# Side-chain replacements in a nanobody against DNA ligase LigA

The target is the NAD-dependent DNA ligase LigA from Polynucleobacter.

Target sequence: MAVTKKQTLEELKQLEKKYESLVWYARKSPEQIATFPRLQDAIDRVEQQYPNETADLRSARTGDWSHGFNSGMLAATRLAQELMKFEPEVAYVNFPDLMT

Starting nanobody, numbered sequentially along the chain: QVQLQESGGGLVQAGGSLRLSCAASGSISNILAMGWYRQAPGKQRELVAAIYPMDVTEYANSVKGRFTISRDNAANTVYLQMNSLKPEDTAVYYCNVVLDLYGGRTPAYWGQGTQVTVSS

Structure prediction before any mutation:
């Protein structure tokens, strides 16, 4: 199965946007929101778009684990985008015939 | 330590359009807000447009419907598309970036400014 570099980079950009939003959501402070009232609209949009992920972040049981996961995913997607600069424009993603 | 580079200003006739760009470079970890302010001679600096997480935007009433703010996250660049320009839009336009740092600190950085002049 062939994938293009452009398709891969677009998928990585969408993942980066998701995890940036969730990392910011977890780190936000009441002081930031008091300083920038429009951030409340951003909070509402993150919760609307990622209701399960933000619920996990608000839960005392899962919140710390979820923040760690989202932070790791953000770092990984950023690293993958940097590494894609050295990839060919088309790559084949098939069963493991790369090591036959 | 963030450096901001504005571009795209200039002289334009009333009714015309300009697109301002501001590229942020340096030690950029997380951006809380990006925006544009302007200052005309003898006036106070005023907010023109800002963009926040989740593409939440804010505009001065005087530019609503004529100006559009957008950002390219991959390039840490914010744009201001200015349509239907009027002589009263003449000002120095400043890029502004607010970071979201560890400990809840939100330092702000400013560009050097780019002149926009709208002739009648």
């Amino acid at each position: 199965m062939a994938v293009t570099k452009k398709q891969t980079l677009e998928e990585l950009k969408q993942l980066e946007k998701k995890y940036e939003s969730l990392v910011w959501y977890a780190r936000k402070s009441p002081e930031q929101i008091a300083t920038f009232p429009r951030l409340q609209d951003a909070i509402d949009r993150v919760e609307q778009q990622y209701p399960n992920e933000t619920a996990d972040l608000r839960s005392a049981r899962t919140g710390d684990w979820s923040h760690g996961f989202n932070s790791g995913m953000l770092a990984a997607t950023r690293l993958a985008q940097e590494l894609m600069k050295f990839e060919p424009e088309v790559a084949y993603v098939n069963f493991p015939d790369l090591m036959t | 330590q963030v450096q901001l580079q504005e571009s795209g200003g200039g002289l334009v006739q009333a009714g015309g359009s300009l697109r301002l760009s501001c590229a942020a470079s340096g030690s950029i970890s997380n951006i809380l807000a990006m925006g544009w302010y302007r200052q005309a001679p003898g006036k106070q600096r005023e907010l023109v447009a800002a963009i926040y997480p989740m593409d939440v935007t804010e505009y001065a009433n005087s530019v609503k419907g004529r100006f559009t703010i957008s950002r390219d996250n991959a390039a840490n660049t914010v744009y201001l598309q200015m349509n239907s320009l009027k002589p009263e839009d003449t000002a120095v336009y400043y890029c502004n970036v607010v970071l979201d740092l560890y400990g809840g600190r939100t330092p702000a950085y400013w560009g050097q400014g780019t002149q926009v002049t709208v002739s009648s």

All structures and binding effects described here come from prediction rather than measurement.

## V56→T, D100→R and G104→T

With V56→T, D100→R and G104→T, the modelled interaction is far weaker than for the starting nanobody. Originally, V56 in CDR2 rests against target R38, D41, A42 and R45. In CDR3, D100 forms a salt bridge with target R27 and a hydrogen bond to Q32, while G104 makes no lasting contact. Arginine may be repelled by R27, but the mutant cannot be placed reliably, leaving the cause open.

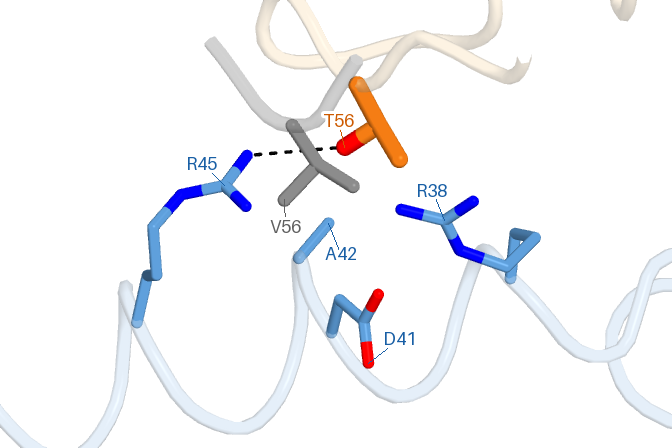
V56→T beside target R38, D41, A42 and R45, with the old side chain gray, the new one orange and target residues blue. Only one of the repeated predictions is pictured each time, with dashes for its possible hydrogen bonds; the text counts only contacts that most of the models share.

## N30→Y and M54→D

N30→Y and M54→D greatly weaken the modelled interaction. In the starting design, N30 in CDR1 grazes target R27 and R78, whereas M54 in CDR2 lies against A42, R45, V46 and Q49. No dependable binding geometry emerges for the mutant, but a short, charged aspartate is plausibly a poor substitute for methionine's long nonpolar chain.

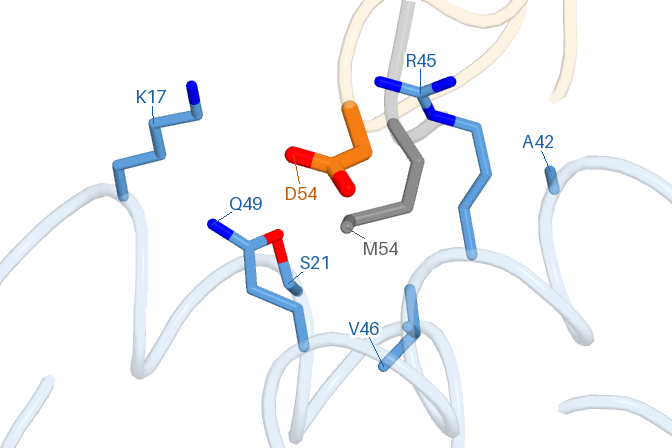
M54→D with target A42, R45, V46 and Q49.

## S29→A, P53→K and D55→L

Combining S29→A, P53→K and D55→L makes the modelled interaction much weaker. P53 in CDR2 sits against target W24 and L39; lysine keeps W24 and forms a salt bridge with E20, but leaves L39. Leucine at 55 loses the backbone hydrogen bond to target R45, and alanine at 29 loses a faint contact with R78. Binder L32 also leaves W24. The losses apparently outweigh the added charge pairing.

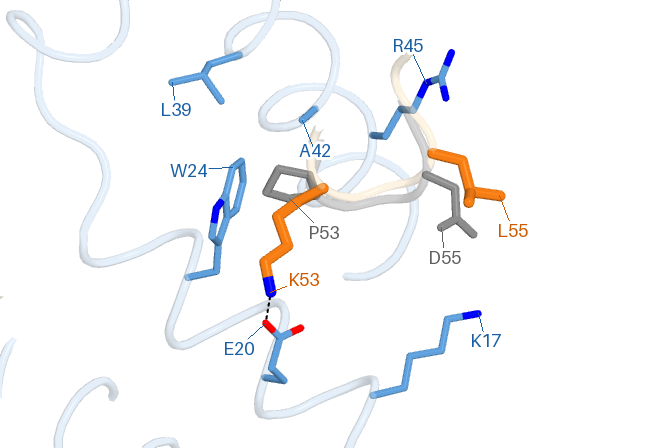
P53→K and D55→L near target E20, W24, L39 and R45.

## M54→V and Y102→F

The M54→V, Y102→F mutant has a far weaker modelled interaction. Valine retains target R45, V46 and Q49 but not A42, and neighbouring binder residues lose contacts: Y52 with F36, P53 with L39 and D55 with R45. Position 102 in CDR3 only brushes target R27 with either ring. The short, branched valine may therefore be unsettling CDR2, although its effect is not isolated.

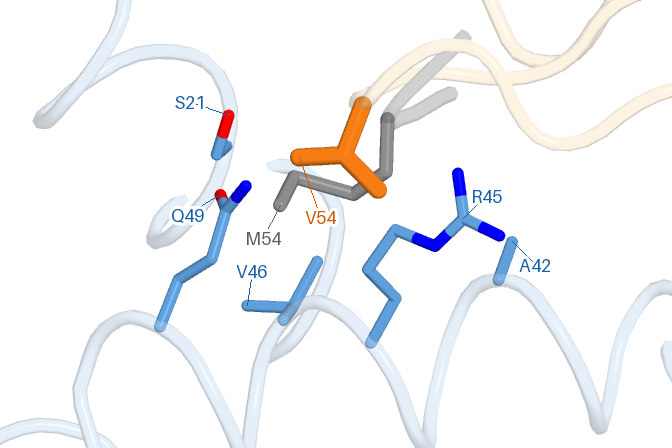
M54→V among target A42, R45, V46 and Q49.

## M54→F, L101→N and Y102→F

M54→F, L101→N and Y102→F together weaken the modelled interaction. F54 reaches target S21 and W24 and keeps the backbone hydrogen bond to R45, but no longer lies along R45 or Q49. In CDR3, F102 settles against target R27, while position 101 loses its backbone hydrogen bond to that arginine and D100 switches its salt bridge to target K28. The new ring contacts seem not to repay those displaced.

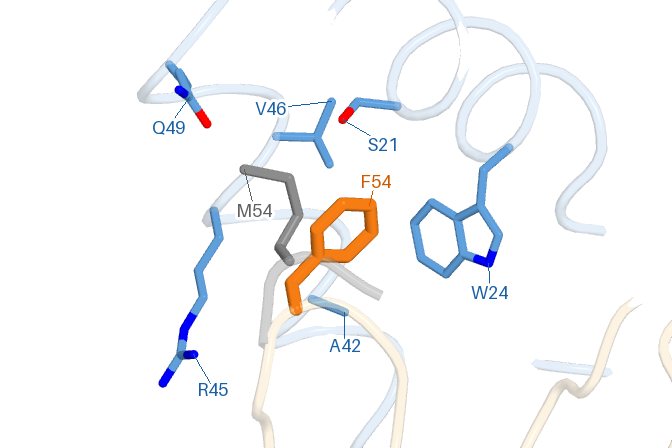
M54→F with target S21, W24, A42 and V46.

## Y52→W, D100→E and T106→A

The modelled interaction weakens sharply with Y52→W, D100→E and T106→A. Y52 in CDR2 spans target F36, R38 and L39, whereas tryptophan misses L39. The longer acid at 100 pairs with target K28 instead of R27, and position 106 moves from target Q32 to F36. Binder V56 and T57 also lose contacts with R38, suggesting that even chemically similar replacements can shift CDR2.

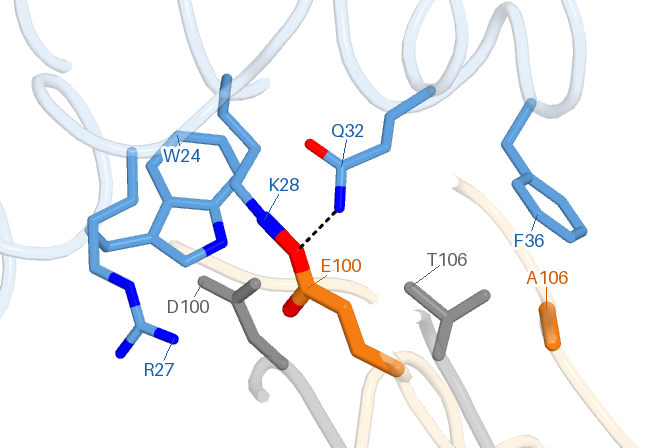
D100→E and T106→A near target R27, K28, Q32 and F36.

## L32→I, Y52→H and D100→F

L32→I, Y52→H and D100→F leave the modelled interaction far weaker. L32 in CDR1 meets a hydrophobic patch formed by target W24, F36 and L39; isoleucine trades W24 for Q32. The smaller H52 only skims F36 and L39. F100 gives up aspartate's polar bonds and lies against target E31, Q32, T35 and F36. Poorer coverage of the hydrophobic patch is one plausible cause.

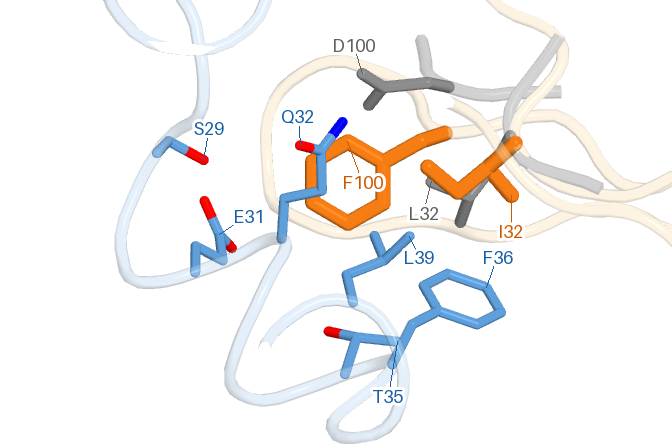
D100→F and L32→I with target E31, Q32, T35, F36 and L39, the old binder superimposed on the new pose.

## A33→S, M34→L and P53→L

A much weaker modelled interaction follows A33→S, M34→L and P53→L. Binder positions 33 and 34 have no persistent target contact before or after. L53 touches target S21 and W24 in place of W24 and L39, while binder L32 loses W24 and M54 loses A42. Proline's compact ring may hold CDR2 in a suitable shape, though the CDR1 replacements could also act indirectly.

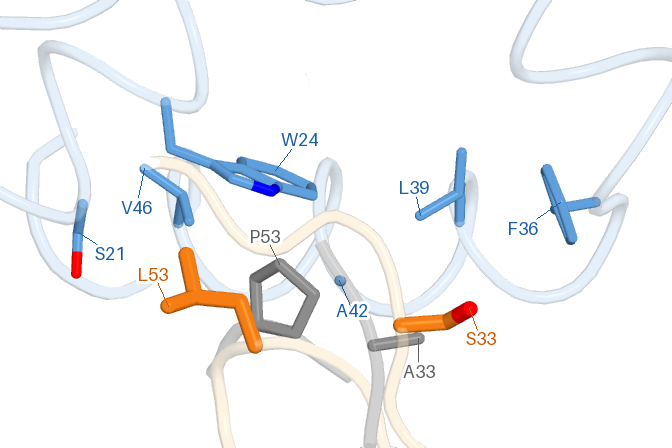
P53→L and A33→S beside target S21, W24, F36 and L39.

## Y52→R, T57→V and Y102→N

Introducing Y52→R, T57→V and Y102→N weakens the modelled interaction greatly. The mutant has no reliable placement, so its contacts are unknown. Arginine removes the aromatic ring from target F36 and L39 and could bring a positive charge near R38. Less side-chain contact seems at stake elsewhere, since T57 bonds to R38 through its backbone and Y102 hardly reaches target R27.

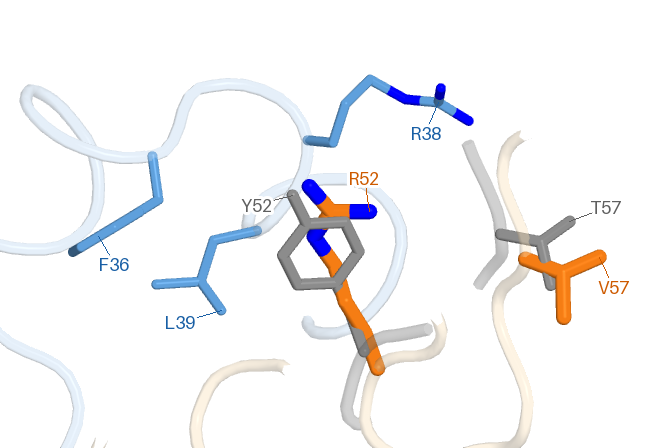
Y52→R and T57→V with target F36, R38 and L39.

## M54→F, V56→I and G103→S

With M54→F, V56→I and G103→S, the modelled interaction gets weaker. I56 keeps target R38, D41 and A42 but loses R45, and position 103 still makes no steady contact. As in the earlier F54 mutant, the ring reaches target S21 and W24 while binder L32 loses W24 and P53 loses L39. This recurrence suggests that phenylalanine displaces other residues from the hydrophobic patch.

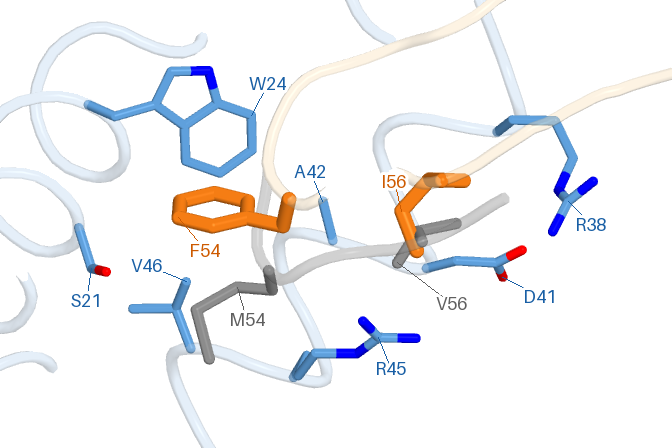
M54→F and V56→I among target S21, W24, R38, D41, A42 and R45.

## S29→G, L32→P and D55→T

S29→G, L32→P and D55→T give a far weaker modelled interaction. The model finds no convincing arrangement of the complex. Proline may distort CDR1 and withdraw leucine's contacts with target W24, F36 and L39, while glycine could loosen the same loop. The fate of the backbone bond from position 55 to target R45 is unknown.

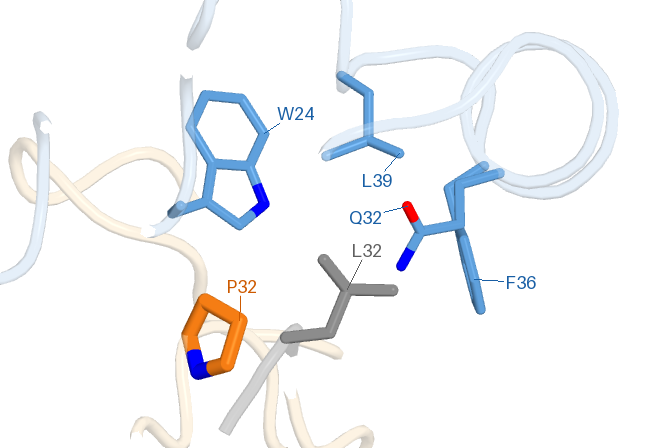
L32→P beside target W24, Q32, F36 and L39.

## S29→R, L32→Y and D100→N

For S29→R, L32→Y and D100→N, the modelled interaction is much weaker. R29 finds no steady partner, and Y32 keeps target W24 and L39 but misses F36. Neutral N100 makes a backbone hydrogen bond to target R27 in place of the salt bridge and the bond to Q32. Either set of losses could contribute.

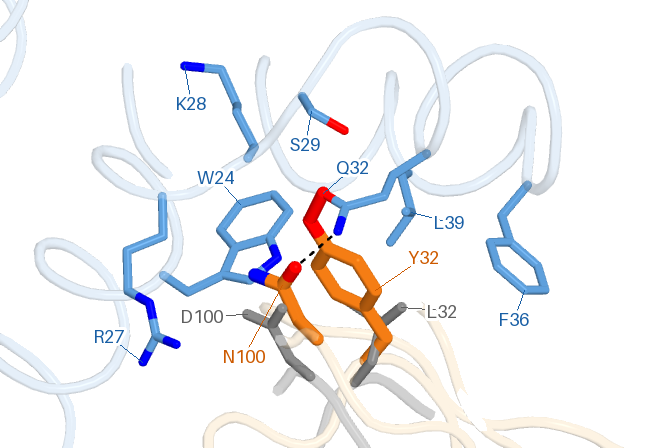
L32→Y and D100→N with target W24, R27, Q32, F36 and L39.

## N30→D and Y52→K

Pairing N30→D with Y52→K severely weakens the modelled interaction. Aspartate might complement target R27 and R78, which N30 lightly touches, but the predicted complex is too uncertain to show this. Lysine at 52, like arginine, removes a ring and adds positive charge near target R38, a possible liability. The starting nanobody remains the best design so far.

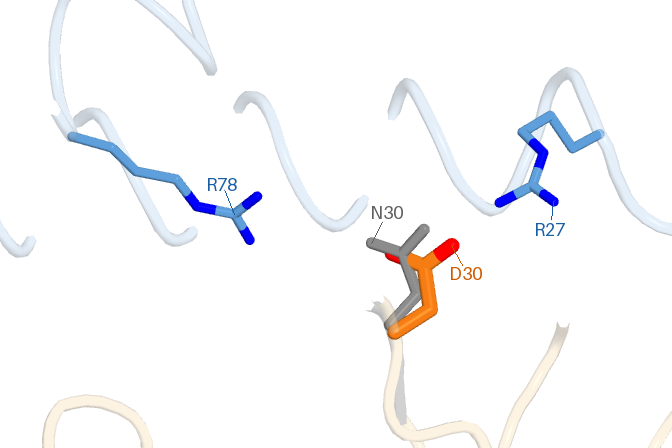
N30→D near target R27 and R78, the mutant superimposed on the earlier design's pose.

## D55→N and D100→Y

With D55→N and D100→Y, the modelled interaction gets stronger. Y100 exchanges aspartate's bonds to target R27 and Q32 for packing against W24 and R27, whose flat groups suit an aromatic partner. N55 loses the backbone hydrogen bond to target R45. Elsewhere, binder S29 gains a backbone hydrogen bond to target R78 and binder R71 a salt bridge with target E20, while L101 and T106 lose their contacts with R27 and Q32.

Tyrosine seems the likelier source of the gain, although the replacements are not separated. Both carry forward into the new best design so far.

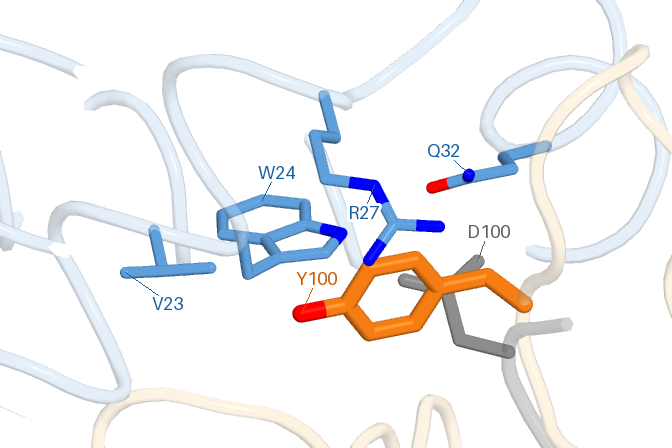
D100→Y with target V23, W24, R27 and Q32.

## P53→F and T57→Q

Added to that design, P53→F and T57→Q make the modelled interaction far weaker. F53 lies against target E20, S21 and W24 and leaves L39, while Q57 preserves the backbone hydrogen bond to target R38. Binder S29, L32 and M54 lose target R78, Q32 and Q49, respectively, suggesting that the bulky ring shifts both CDR1 and CDR2.

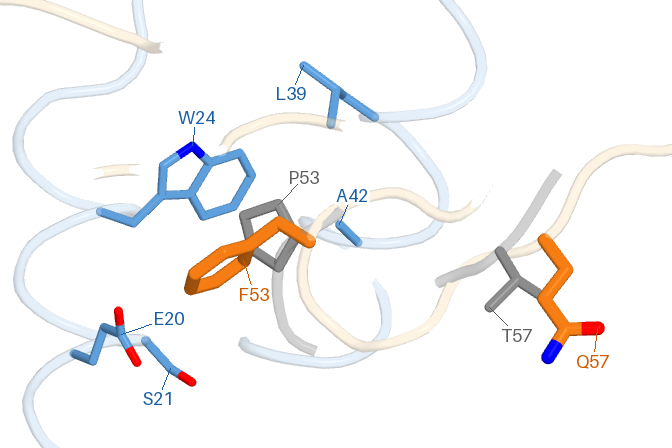
P53→F and T57→Q with target E20, S21, W24 and L39.

## P53→Y and Y102→D

The modelled interaction is greatly weakened by P53→Y and Y102→D. Y53 touches target S21 and W24 and hydrogen-bonds to the backbone of E20, and D102 turns packing against target R27 into a salt bridge. However, binder S29, M54 and R71 lose target R78, Q49 and E20, respectively. Every larger residue tried at 53 leaves L39, consistent with a site that fits proline closely.

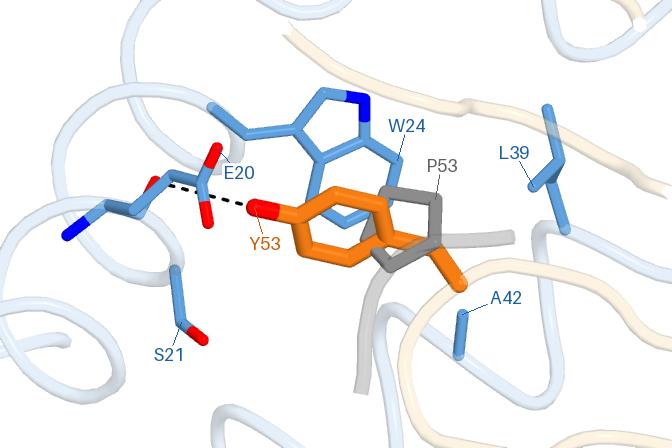
P53→Y beside target E20, S21, W24 and L39.

## N55→D, T57→V and Y100→W

N55→D, T57→V and Y100→W strengthen the modelled interaction. The restored D55 regains its backbone hydrogen bond to target R45 and forms a salt bridge with K17. V57 keeps the backbone bond to target R38. W100 lies against target V23 and W24 rather than W24 and R27, plausibly a good nonpolar match for its broad ring.

Binder N30 now hydrogen-bonds to target E20 and R78, which lose their links to binder R71 and S29, and binder A33 meets F36. No single replacement can be credited, and all three are kept in the best design so far.

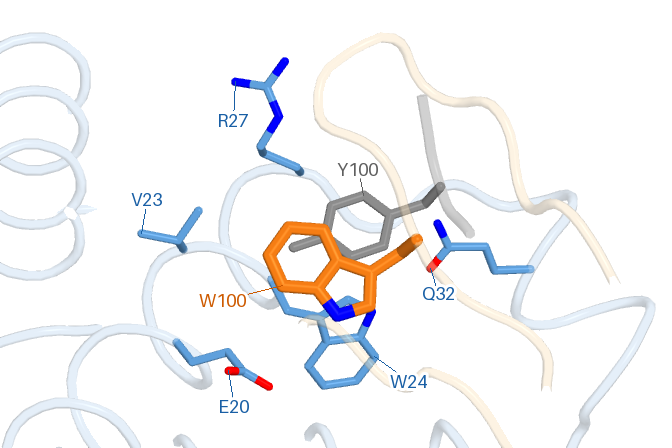
Y100→W with target V23, W24 and R27.

## L32→H and E58→R

A far weaker modelled interaction results from L32→H and E58→R. Beforehand, L32 nestles among target W24, Q32, F36 and L39, and binder E58 rests against R38. The mutant's position on the target is unresolved, but polar histidine may suit the hydrophobic patch poorly, and arginine may repel R38.

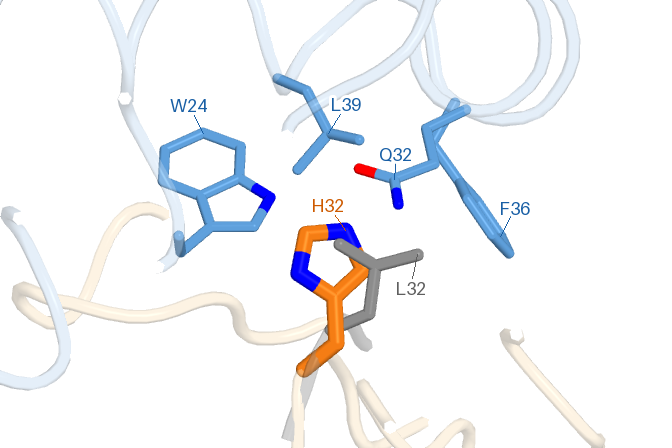
L32→H with target W24, Q32, F36 and L39, the mutant superimposed on the earlier design's pose.

## Y52→F and V56→I

Y52→F and V56→I make the modelled interaction much weaker. F52 still meets target F36, R38 and L39, and I56 still meets R38, D41, A42 and R45, so their own contacts do not explain the result. Elsewhere, binder W100 gains target R27, but A33 loses F36, T106 loses Q32 and D55 loses its bond to R45. Removing a hydroxyl and adding a carbon may subtly alter the fit.

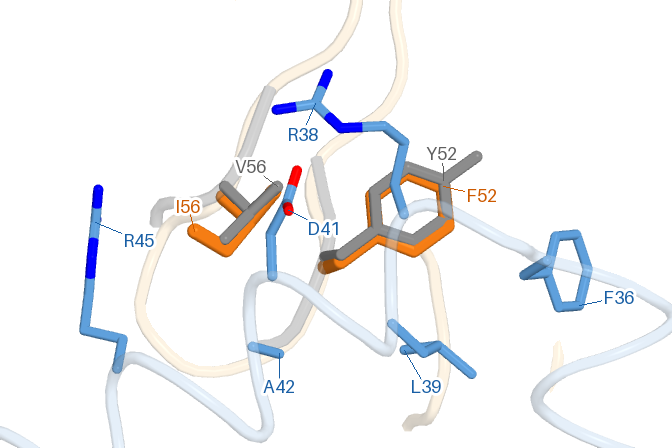
V56→I and Y52→F among target F36, R38, L39, D41, A42 and R45.

## The final design and what the target favors

The best design overall is the N55→D, T57→V, Y100→W mutant. It differs from the start only by T57→V and D100→W, and its modelled interaction is far stronger, with a confidently predicted interface.

Final sequence: QVQLQESGGGLVQAGGSLRLSCAASGSISNILAMGWYRQAPGKQRELVAAIYPMDVVEYANSVKGRFTISRDNAANTVYLQMNSLKPEDTAVYYCNVVLWLYGGRTPAYWGQGTQVTVSS

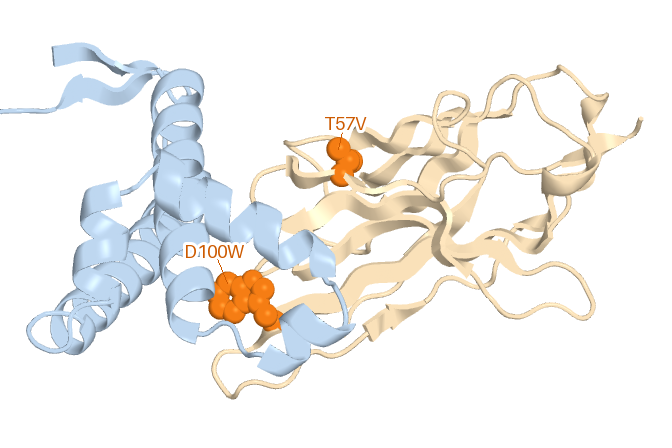
The whole final complex, with the target pale blue, the binder pale orange and the side chains from T57→V and D100→W as orange spheres.

The predictions favor a binder that covers target W24, F36 and L39 with leucine at 32, tyrosine at 52 and proline at 53. Flexible methionine at 54 and small valine at 56 follow the target helix from R38 to Q49, supported by backbone hydrogen bonds from positions 54, 55 and 57. At 100, they favor tryptophan or tyrosine lying against target W24. A ring alone is no guarantee, since phenylalanine lies elsewhere in a mutant predicted to be much weaker. Around this core, the preferred design places acidic D55 and E58 by target K17 and R38, polar N30 by E20 and R78, and Y102 against R27.

The predictions disfavor mutants with positive charge at 52 or 58, larger residues at 53, or substitutes for L32 and M54, and even conservative changes at 52 and 56 fare poorly. Because the replacements come in combinations, these preferences are inferences. New salt bridges or ring contacts often fail to strengthen predicted binding when the existing CDR1 and CDR2 packing is disturbed.